# Antibody replacements at a helical face of Tritrichomonas foetus thioredoxin

The site on this thioredoxin from Tritrichomonas foetus poses a mixed chemical problem. One helical stretch presents charged side chains next to small nonpolar ones, so an antibody must satisfy the charges while covering a hydrophobic surface. All structures and binding outcomes here come from computational prediction, and none has been measured.

Target sequence: MNLDNFIDFNENKEKITEKIKSTNGLVVVDFMSPTCSDCRRLAAGLPSVVKAHPDVLFLAVDVSKVETARDDWDIQHIPDVRFYKGSAEHIATIVEGLANQVEEKIRELK

Starting antibody Fv: VH: EVQLQQSGAEIVRSGASVKLSCAASGFDLDLYLMHWVKQRPEQGLEWIGWISSMFRLKAYAPKFQGKATMTADTSSNTAYLQLSRLTSEDTAVYFCNGFRADLSGEEIDYWGQGTTLTVSS VL: DVLMTQTPLSLPVSLGDQASISCRSSQSLQSPFGITHLEWYLQKPGQSPKLLIYKASNRYSGVPDRFSGSGSGTDFTLKISRVEAEDLGVYYCFQDFGAPLTFGGGTKLEIK

Predicted structure:
């Protein structure tokens, strides 16, 4: 399976923001960790969402690998899923949600 | 029909390694989180870890770090569990499990039939 | 680790009886947003476990309505309103709130 619209993007806030601004269309950023149970449950449904929306860019940011992420992004709980469209300011967030909620938000924002 | 077909029983010498397989048919492995579970008669069920081939992510229970290695091959639609430096404590039945949620949020849960591993001296 | 304690260890019943199985966790399984990360499985002899209940009270697809789950926090119960022969086997509770994920010790439902 080829996932051209899904990227592991374990970069600092400056680089993540640059990626968001340079992308035409909706960008979904998932701040997560593989050892987090809520993150695992979200990951159980995200493959279907990624495949259903090839025109949306999904970035995965592992907060255990990007040590500054929690402070830089004011992350209190993970998974923290943020929605962006052409600006550094997110237009929606879903925290500790499931993939069907992410799916619904994508349809709303496209 | 959807199936997880696990490899056949193994008898392996202490100190060796073994690689168990879990082949998916009727569904795309990339859509699922794959879990591995160990069962010994008096120890019940123990979770080993999970792996996602789509997200290239995996996590192990601390007890199995260094003992177990999970991999997945999307071209053959098969997940693998490798166990190293085998001892009698590794004698068990090993199950694979595939778990996902669909776009509506309904959970989908499948289990393989299990593989019996016997570690001989 | 989250310790999961099931009682009883063995539950002998007659067909048609109500059965009740308890599971206690060493810490709360409820998220701050109200989701309880507790599952129930049935394993029949020689078979793999099968999911019965997820999120403490939701029946998995195809599970008969004689099965019900309840509880929150640390105390959970699985009830079978009228035991049938296909219900016999070992029942496990399972938590996926804290890593590592852990199972209870099991409760064997068997005929008197």
């Amino acid at each position: 399976m080829n996932l051209d619209n899904f990227i592991d993007f374990n970069e600092n806030k400056e680089k993540i923001t640059e990626k968001i601004k340079s992308t035409n269309g909706l960008v979904v950023v998932d701040f997560m960790s593989p050892t987090c149970s809520d993150c695992r449950r979200l990951a159980a449904g995200l493959p279907s969402v990624v495949k259903a929306h090839p025109d949306v860019l999904f970035l995965a940011v592992d907060v255990s690998k990007v040590e500054t992420a929690r402070d830089d992004w004011d992350i209190q709980h993970i998974p923290d899923v943020r929605f962006y469209k052409g600006s550094a300011e997110h237009i929606a967030t879903i925290v500790e949600g499931l993939a069907n909620q992410v799916e619904e938000k994508i349809r709303e924002l496209k | 029909e959807v199936q997880l077909q696990q490899s056949g029983a193994e008898i392996v010498r202490s100190g060796a390694s073994v690689k168990l397989s879990c082949a998916a048919s009727g569904f795309d492995l990339d859509l699922y989180l794959m879990h591995w579970v160990k069962q010994r008669p008096e120890q019940g069920l123990e979770w080993i870890g999970w792996i996602s081939s789509m997200f290239r992510l995996k996590a192990y229970a601390p007890k199995f770090q260094g003992k177990a290695t999970m991999t997945a091959d999307t071209s053959s639609n098969t997940a693998y569990l490798q166990l190293s430096r085998l001892t009698s404590e590794d004698t068990a039945v090993y199950f694979c499990n595939g778990f996902r949620a669909d776009l509506s949020g309904e959970e989908i849960d499948y289990w393989g039939q299990g593989t019996t591993l016997t570690v001989s001296s | 680790d989250v310790l999961m304690t099931q009682t009883p260890l063995s539950l002998p019943v007659s067909l048609g009886d109500q059965a009740s199985i308890s599971c206690r966790s060493s810490q709360s399984l409820q998220s701050p947003f109200g989701i309880t990360h507790l599952e129930w499985y049935l394993q029949k002899p020689g078979q793999s476990p099968k999911l019965l209940i997820y999120k403490a009270s939701n029946r998995y697809s195809g599970v008969p309505d004689r099965f019900s789950g309840s509880g929150s926090g640390t105390d959970f119960t699985l009830k079978i309103s009228r035991v049938e022969a296909e219900d016999l086997g070992v029942y496990y509770c399972f938590q996926d709130f804290g890593a590592p994920l852990t199972f209870g010790g099991g409760t064997k439902l068997e005929i008197k």

Numbering runs sequentially along each chain rather than following an antibody scheme. Each variant is built on, and compared with, the baseline, the best design up to that point.

## Heavy-chain contacts along the helix and adjoining loop

Heavy-chain F99M, in CDR-H3, leaves predicted affinity about level. Methionine lies against target A44 as phenylalanine does, suggesting that this contact needs no ring. Heavy-chain A59 picks up target T35 and light-chain I35 picks up target L98, while light-chain D96 loses its salt bridge to target R41. The baseline keeps phenylalanine.

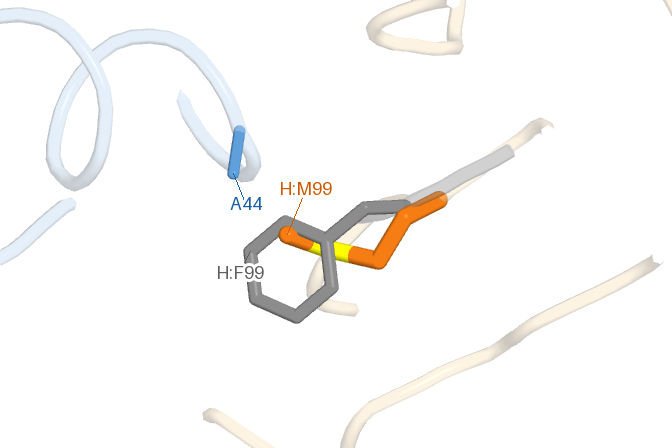
Heavy-chain F99M beside target A44, with the old side chain in gray, the new one in orange and target residues in blue. Each close-up shows one of several predicted models, with close polar atoms joined by dashes; some don't hold up in repeat predictions, and the text doesn't count them.

Heavy-chain L57A, in CDR-H2, scores far below the baseline. Leucine covers target M32 and P34, whereas alanine makes no lasting contact. The light chain also loses the D96 salt bridge and L101 packing at target R40, and the D96 backbone hydrogen bond to target R41. The leucine, which stays, probably helps seat the antibody as a whole.

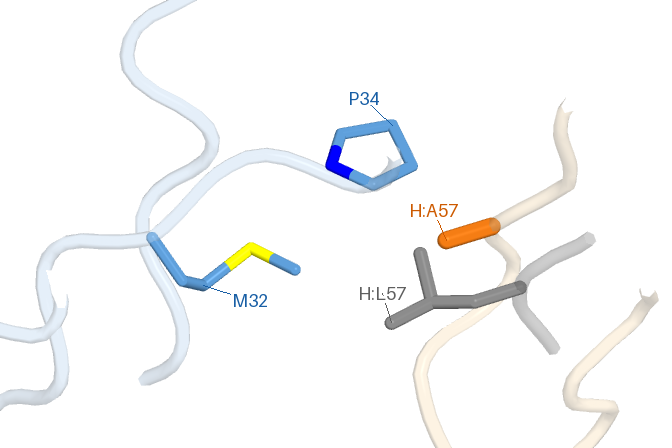
Heavy-chain L57A with target M32 and P34.

With heavy-chain A101S, in CDR-H3, predicted affinity is essentially unchanged. Both residues form a backbone-to-backbone hydrogen bond with target A44, which would explain why the added hydroxyl matters little. A new hydrogen bond from heavy-chain D30 to the backbone of target M1 brings no evident benefit, and alanine is retained.

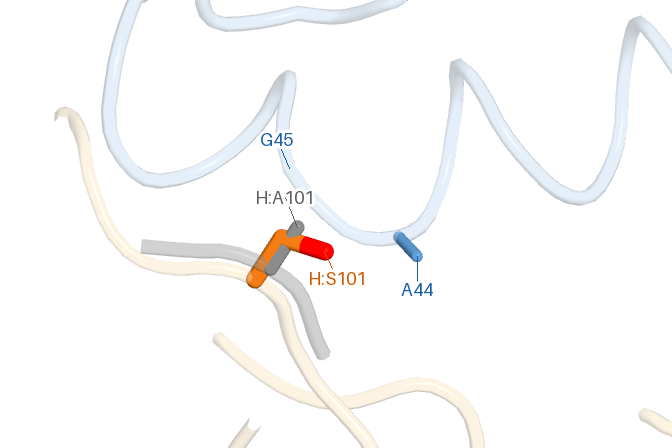
Heavy-chain A101S with target A44 and G45.

Predicted affinity is much lower for heavy-chain L31H, in CDR-H1. Leucine rests on target P47 and K51, but the histidine variant cannot be placed reliably on the target, so its contacts are unknown. A polar imidazole may be a poor partner for the proline ring and the hydrocarbon part of lysine. The replacement is dropped.

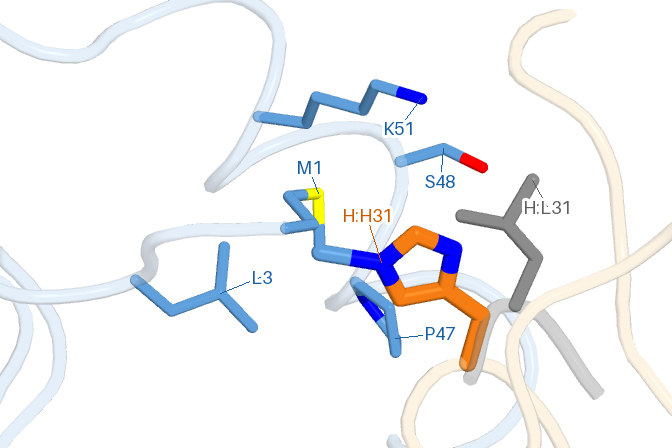
Heavy-chain L31H with target M1, L3, P47, S48 and K51.

## CDR-L1 at the charged end of the helix

Light-chain F33S scores above the baseline. Phenylalanine only leans on target E96. Serine keeps that contact, sits against target D38, and hydrogen-bonds to it through both side chain and backbone. Light-chain S31 also gains a hydrogen bond to target D38, and light-chain H37 gains one to target S37.

A small hydroxyl side chain plausibly lets the loop settle around a carboxylate that an aromatic ring serves poorly. This appears to outweigh the packing lost by heavy-chain L33 on target R40 and A43, and by heavy-chain L57 on target M32. The variant becomes the baseline.

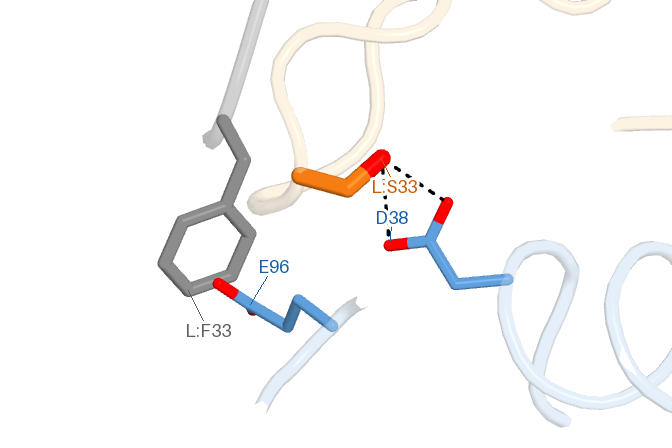
Light-chain F33S with target D38 and E96, the old binder superimposed on the new pose.

## CDR-H3 and CDR-L1 at opposite ends of the helix

Heavy-chain L103K, in CDR-H3, gives a much lower predicted affinity. Leucine packs against target S48 and V49. Lysine trades this for a salt bridge with target E103, which also brings it near the positive charge of target R107. Heavy-chain R100 loses its hydrogen bond to target S48, and light-chain S33 its packing on target D38. The ion pair, even with some new packing elsewhere, seems not to repay the lost nonpolar contact and likely repulsion. Leucine stays.

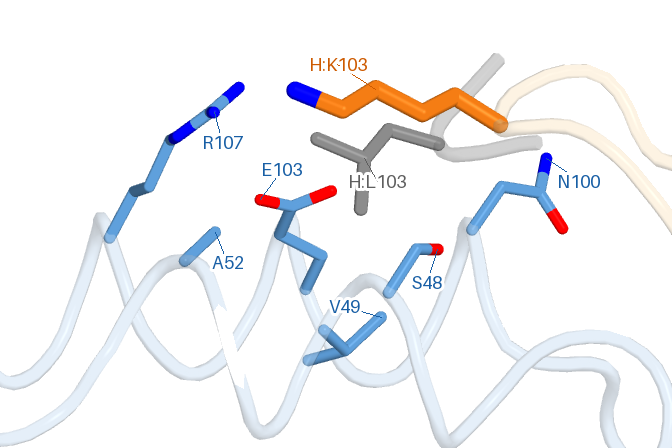
Heavy-chain L103K with target S48, V49, A52, N100, E103 and R107.

Light-chain E39D, in CDR-L1, falls below the baseline in predicted affinity. Either acid forms a salt bridge with target R41, but with aspartate the hydrogen bonds from light-chain S31 and S33 to target D38 disappear. The shorter side chain may reach the arginine only by shifting the loop. Renewed contact between heavy-chain L33 and target A43 does not compensate, and glutamate is kept.

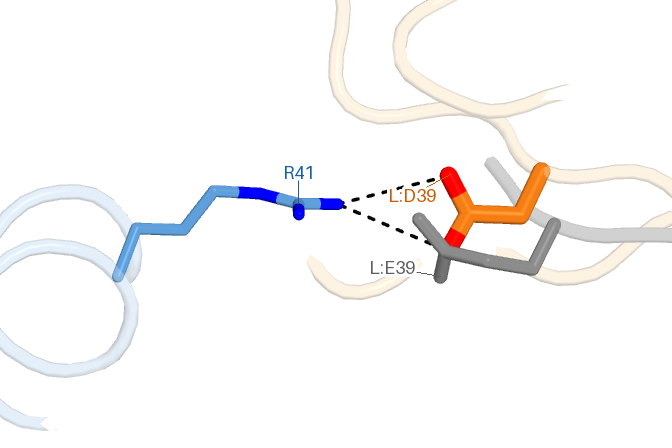
Light-chain E39D with target R41.

Heavy-chain L103F also scores below the baseline and is set aside. Phenylalanine preserves the contacts with target S48 and V49 and extends to target E103. These contacts alone do not explain the decline, although a rigid ring beside a carboxylate may fit less well than a compact leucine.

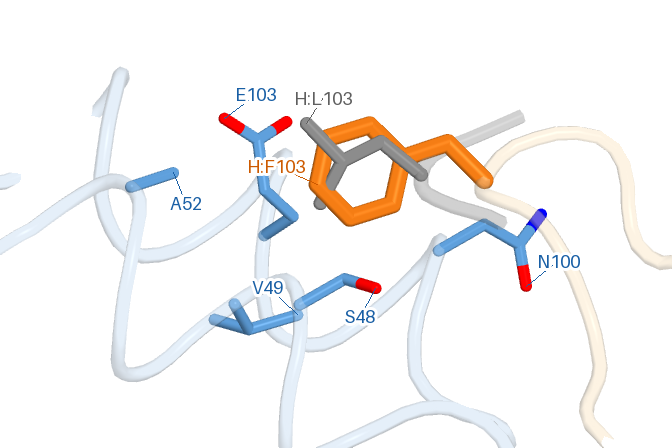
Heavy-chain L103F with target S48, V49, A52, N100 and E103.

## The surface around target P47

Heavy-chain L31Y scores about even with the baseline. Leucine at this stage touches target P47, and tyrosine spreads further, onto target S48 and K51. Light-chain I35 gains contact with target R41, but heavy-chain R100 loses its hydrogen bond to target S48, so the changes may cancel. The baseline is unchanged.

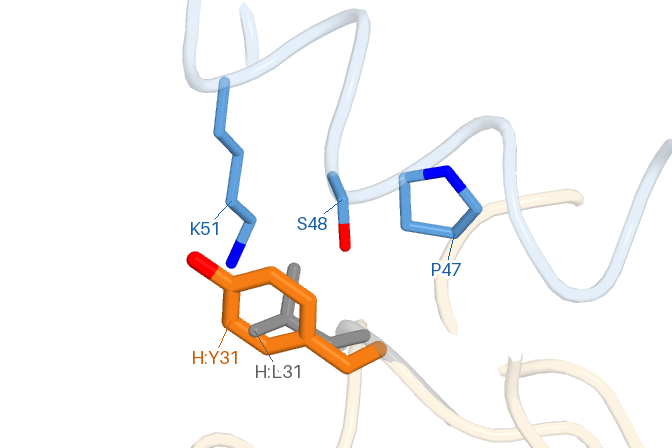
Heavy-chain L31Y with target P47, S48 and K51.

Predicted affinity is higher with heavy-chain M54F, in CDR-H2. Methionine contacts target L3, F6 and P47. Phenylalanine gives up L3, keeps the other two and reaches target V50, while light-chain S33 adds a backbone hydrogen bond to target E96. A broad, rigid ring probably fills this hydrophobic patch better than a flexible chain. The replacement joins light-chain F33S in the baseline.

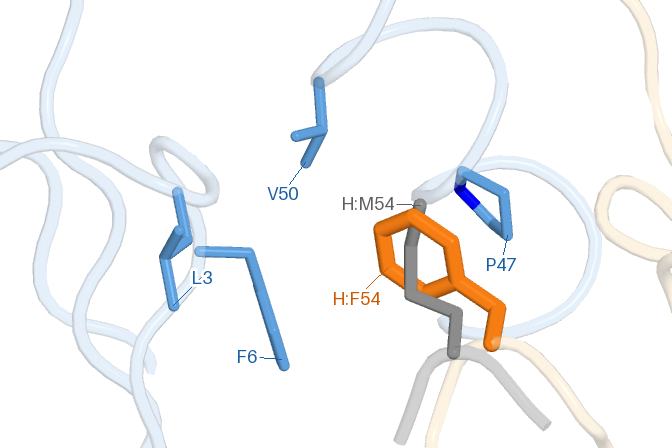
Heavy-chain M54F with target L3, F6, P47 and V50.

Heavy-chain L103Y has a lower predicted affinity and is not adopted. Leucine now covers target S48, V49 and A52, whereas tyrosine touches only target E103. Heavy-chain L31 gains target S48, but heavy-chain R100 loses its hydrogen bond there and heavy-chain L57 leaves target P34. Lysine, phenylalanine and tyrosine all extend toward target E103 and all score below leucine, which suggests a space sized for a compact aliphatic group.

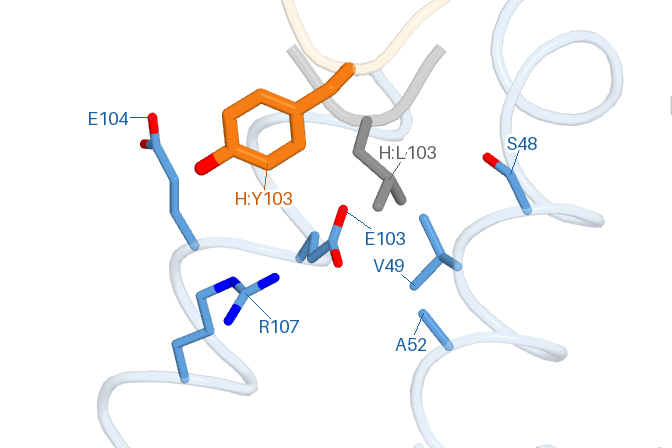
Heavy-chain L103Y with target S48, V49, A52, E103, E104 and R107.

Heavy-chain L31F makes little difference to predicted affinity, and leucine remains. Its contacts with target P47 and K51 give way to phenylalanine contacts with target M1, S48 and K51. Since both larger rings are tolerated here, the histidine result more likely reflects polarity than bulk.

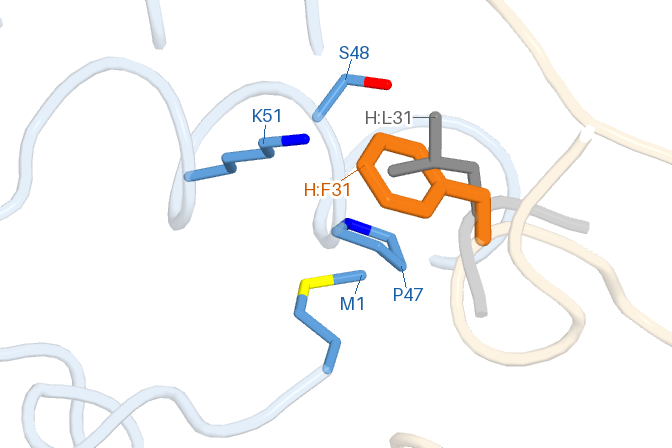
Heavy-chain L31F with target M1, P47, S48 and K51.

## CDR-L2 beside target R41

Light-chain K55L scores on a par with the baseline. Lysine and leucine both lie along target R41, so the contact appears to rely on hydrocarbon rather than charge. Light-chain H37 loses hydrogen bonds to target S37 and R41, and light-chain S33 loses its backbone bond to target D38. These losses may offset any gain from removing a positive charge near arginine. Lysine is retained.

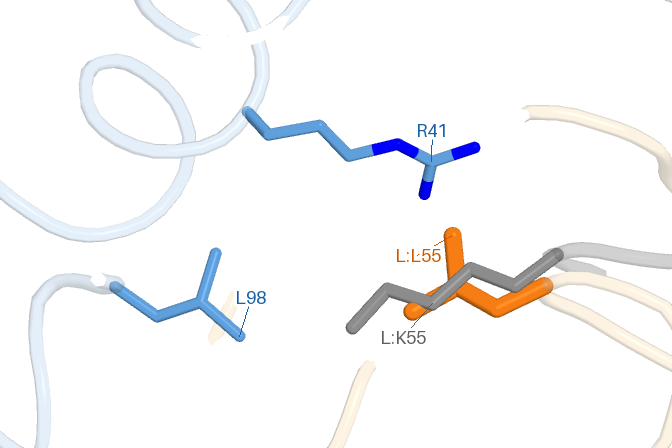
Light-chain K55L with target R41 and L98.

## CDR-H2 and CDR-H1 on the nonpolar face

For heavy-chain F54P, predicted affinity is far lower. Proline reaches only target L3, abandoning the phenylalanine contacts with target F6, P47 and V50. The heavy chain gains some packing on target M1 and R40, but loses its D28 salt bridge to target K51 and its L57 contact with target P34. The backbone bond from light-chain S33 to target D38 also goes. Proline probably both underfills the patch and constrains the loop, and phenylalanine stays.

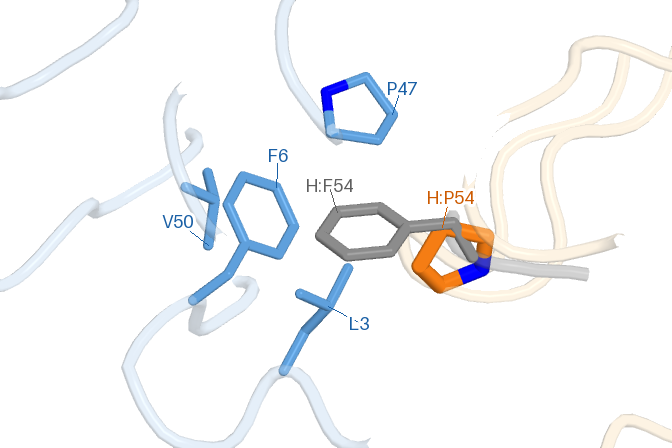
Heavy-chain F54P with target L3, F6, P47 and V50.

Heavy-chain L33F, in CDR-H1, scores above the baseline and is carried forward. Leucine touches only target A44, while phenylalanine spans target A43 and A44. Adjacent alanines offer a low, nonpolar surface that a flat ring seems well suited to cover. Light-chain I35 gains contact with target L98, and light-chain S33 loses its backbone bond to target E96, which thus appears dispensable.

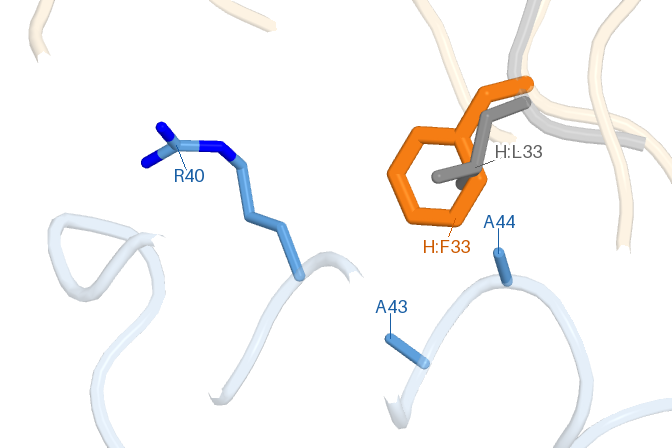
Heavy-chain L33F with target R40, A43 and A44.

## The resulting interface

The best design combines light-chain F33S with heavy-chain M54F + L33F. Its predicted affinity is far higher than that of the starting antibody, and its interface is modelled with confidence.

Final sequence: VH: EVQLQQSGAEIVRSGASVKLSCAASGFDLDLYFMHWVKQRPEQGLEWIGWISSFFRLKAYAPKFQGKATMTADTSSNTAYLQLSRLTSEDTAVYFCNGFRADLSGEEIDYWGQGTTLTVSS VL: DVLMTQTPLSLPVSLGDQASISCRSSQSLQSPSGITHLEWYLQKPGQSPKLLIYKASNRYSGVPDRFSGSGSGTDFTLKISRVEAEDLGVYYCFQDFGAPLTFGGGTKLEIK

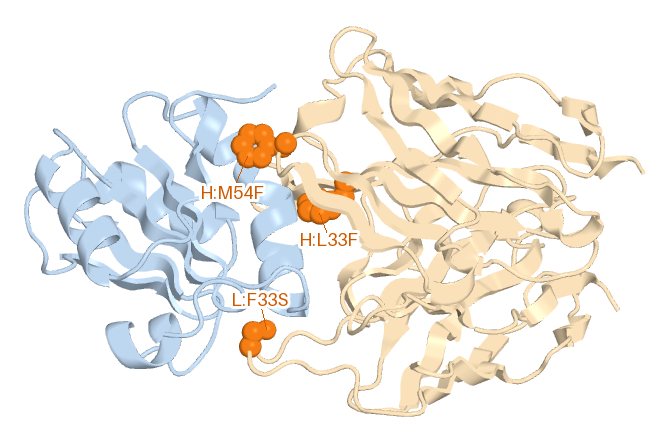
The final complex, with the target in pale blue, the antibody in pale orange and the side chains that differ from the start as orange spheres.

On the nonpolar face, the predictions favor phenylalanine at heavy-chain 54, over target F6, P47 and V50, and at heavy-chain 33, over target A43 and A44. They also favor leucine at heavy-chain 57, against target P34, and at heavy-chain 103, against target S48, V49 and A52. Heavy-chain F55 and W50 add aromatic contacts but are untested by replacement.

At the charged end, the predictions favor a small hydrogen-bonding residue at light-chain 33 for target D38, supported by light-chain S31 and H37. Target R41 is best met with the reach of glutamate at light-chain 39, and also pairs with light-chain D96 and heavy-chain E107.

There is latitude at heavy-chain 31 for leucine, tyrosine or phenylalanine, and the replacements tried at heavy-chain 99 and 101 and light-chain 55 are about neutral. The predictions argue against histidine at heavy-chain 31, proline at heavy-chain 54, truncation of heavy-chain 57 to alanine, aspartate at light-chain 39, and lysine or an aromatic ring at heavy-chain 103.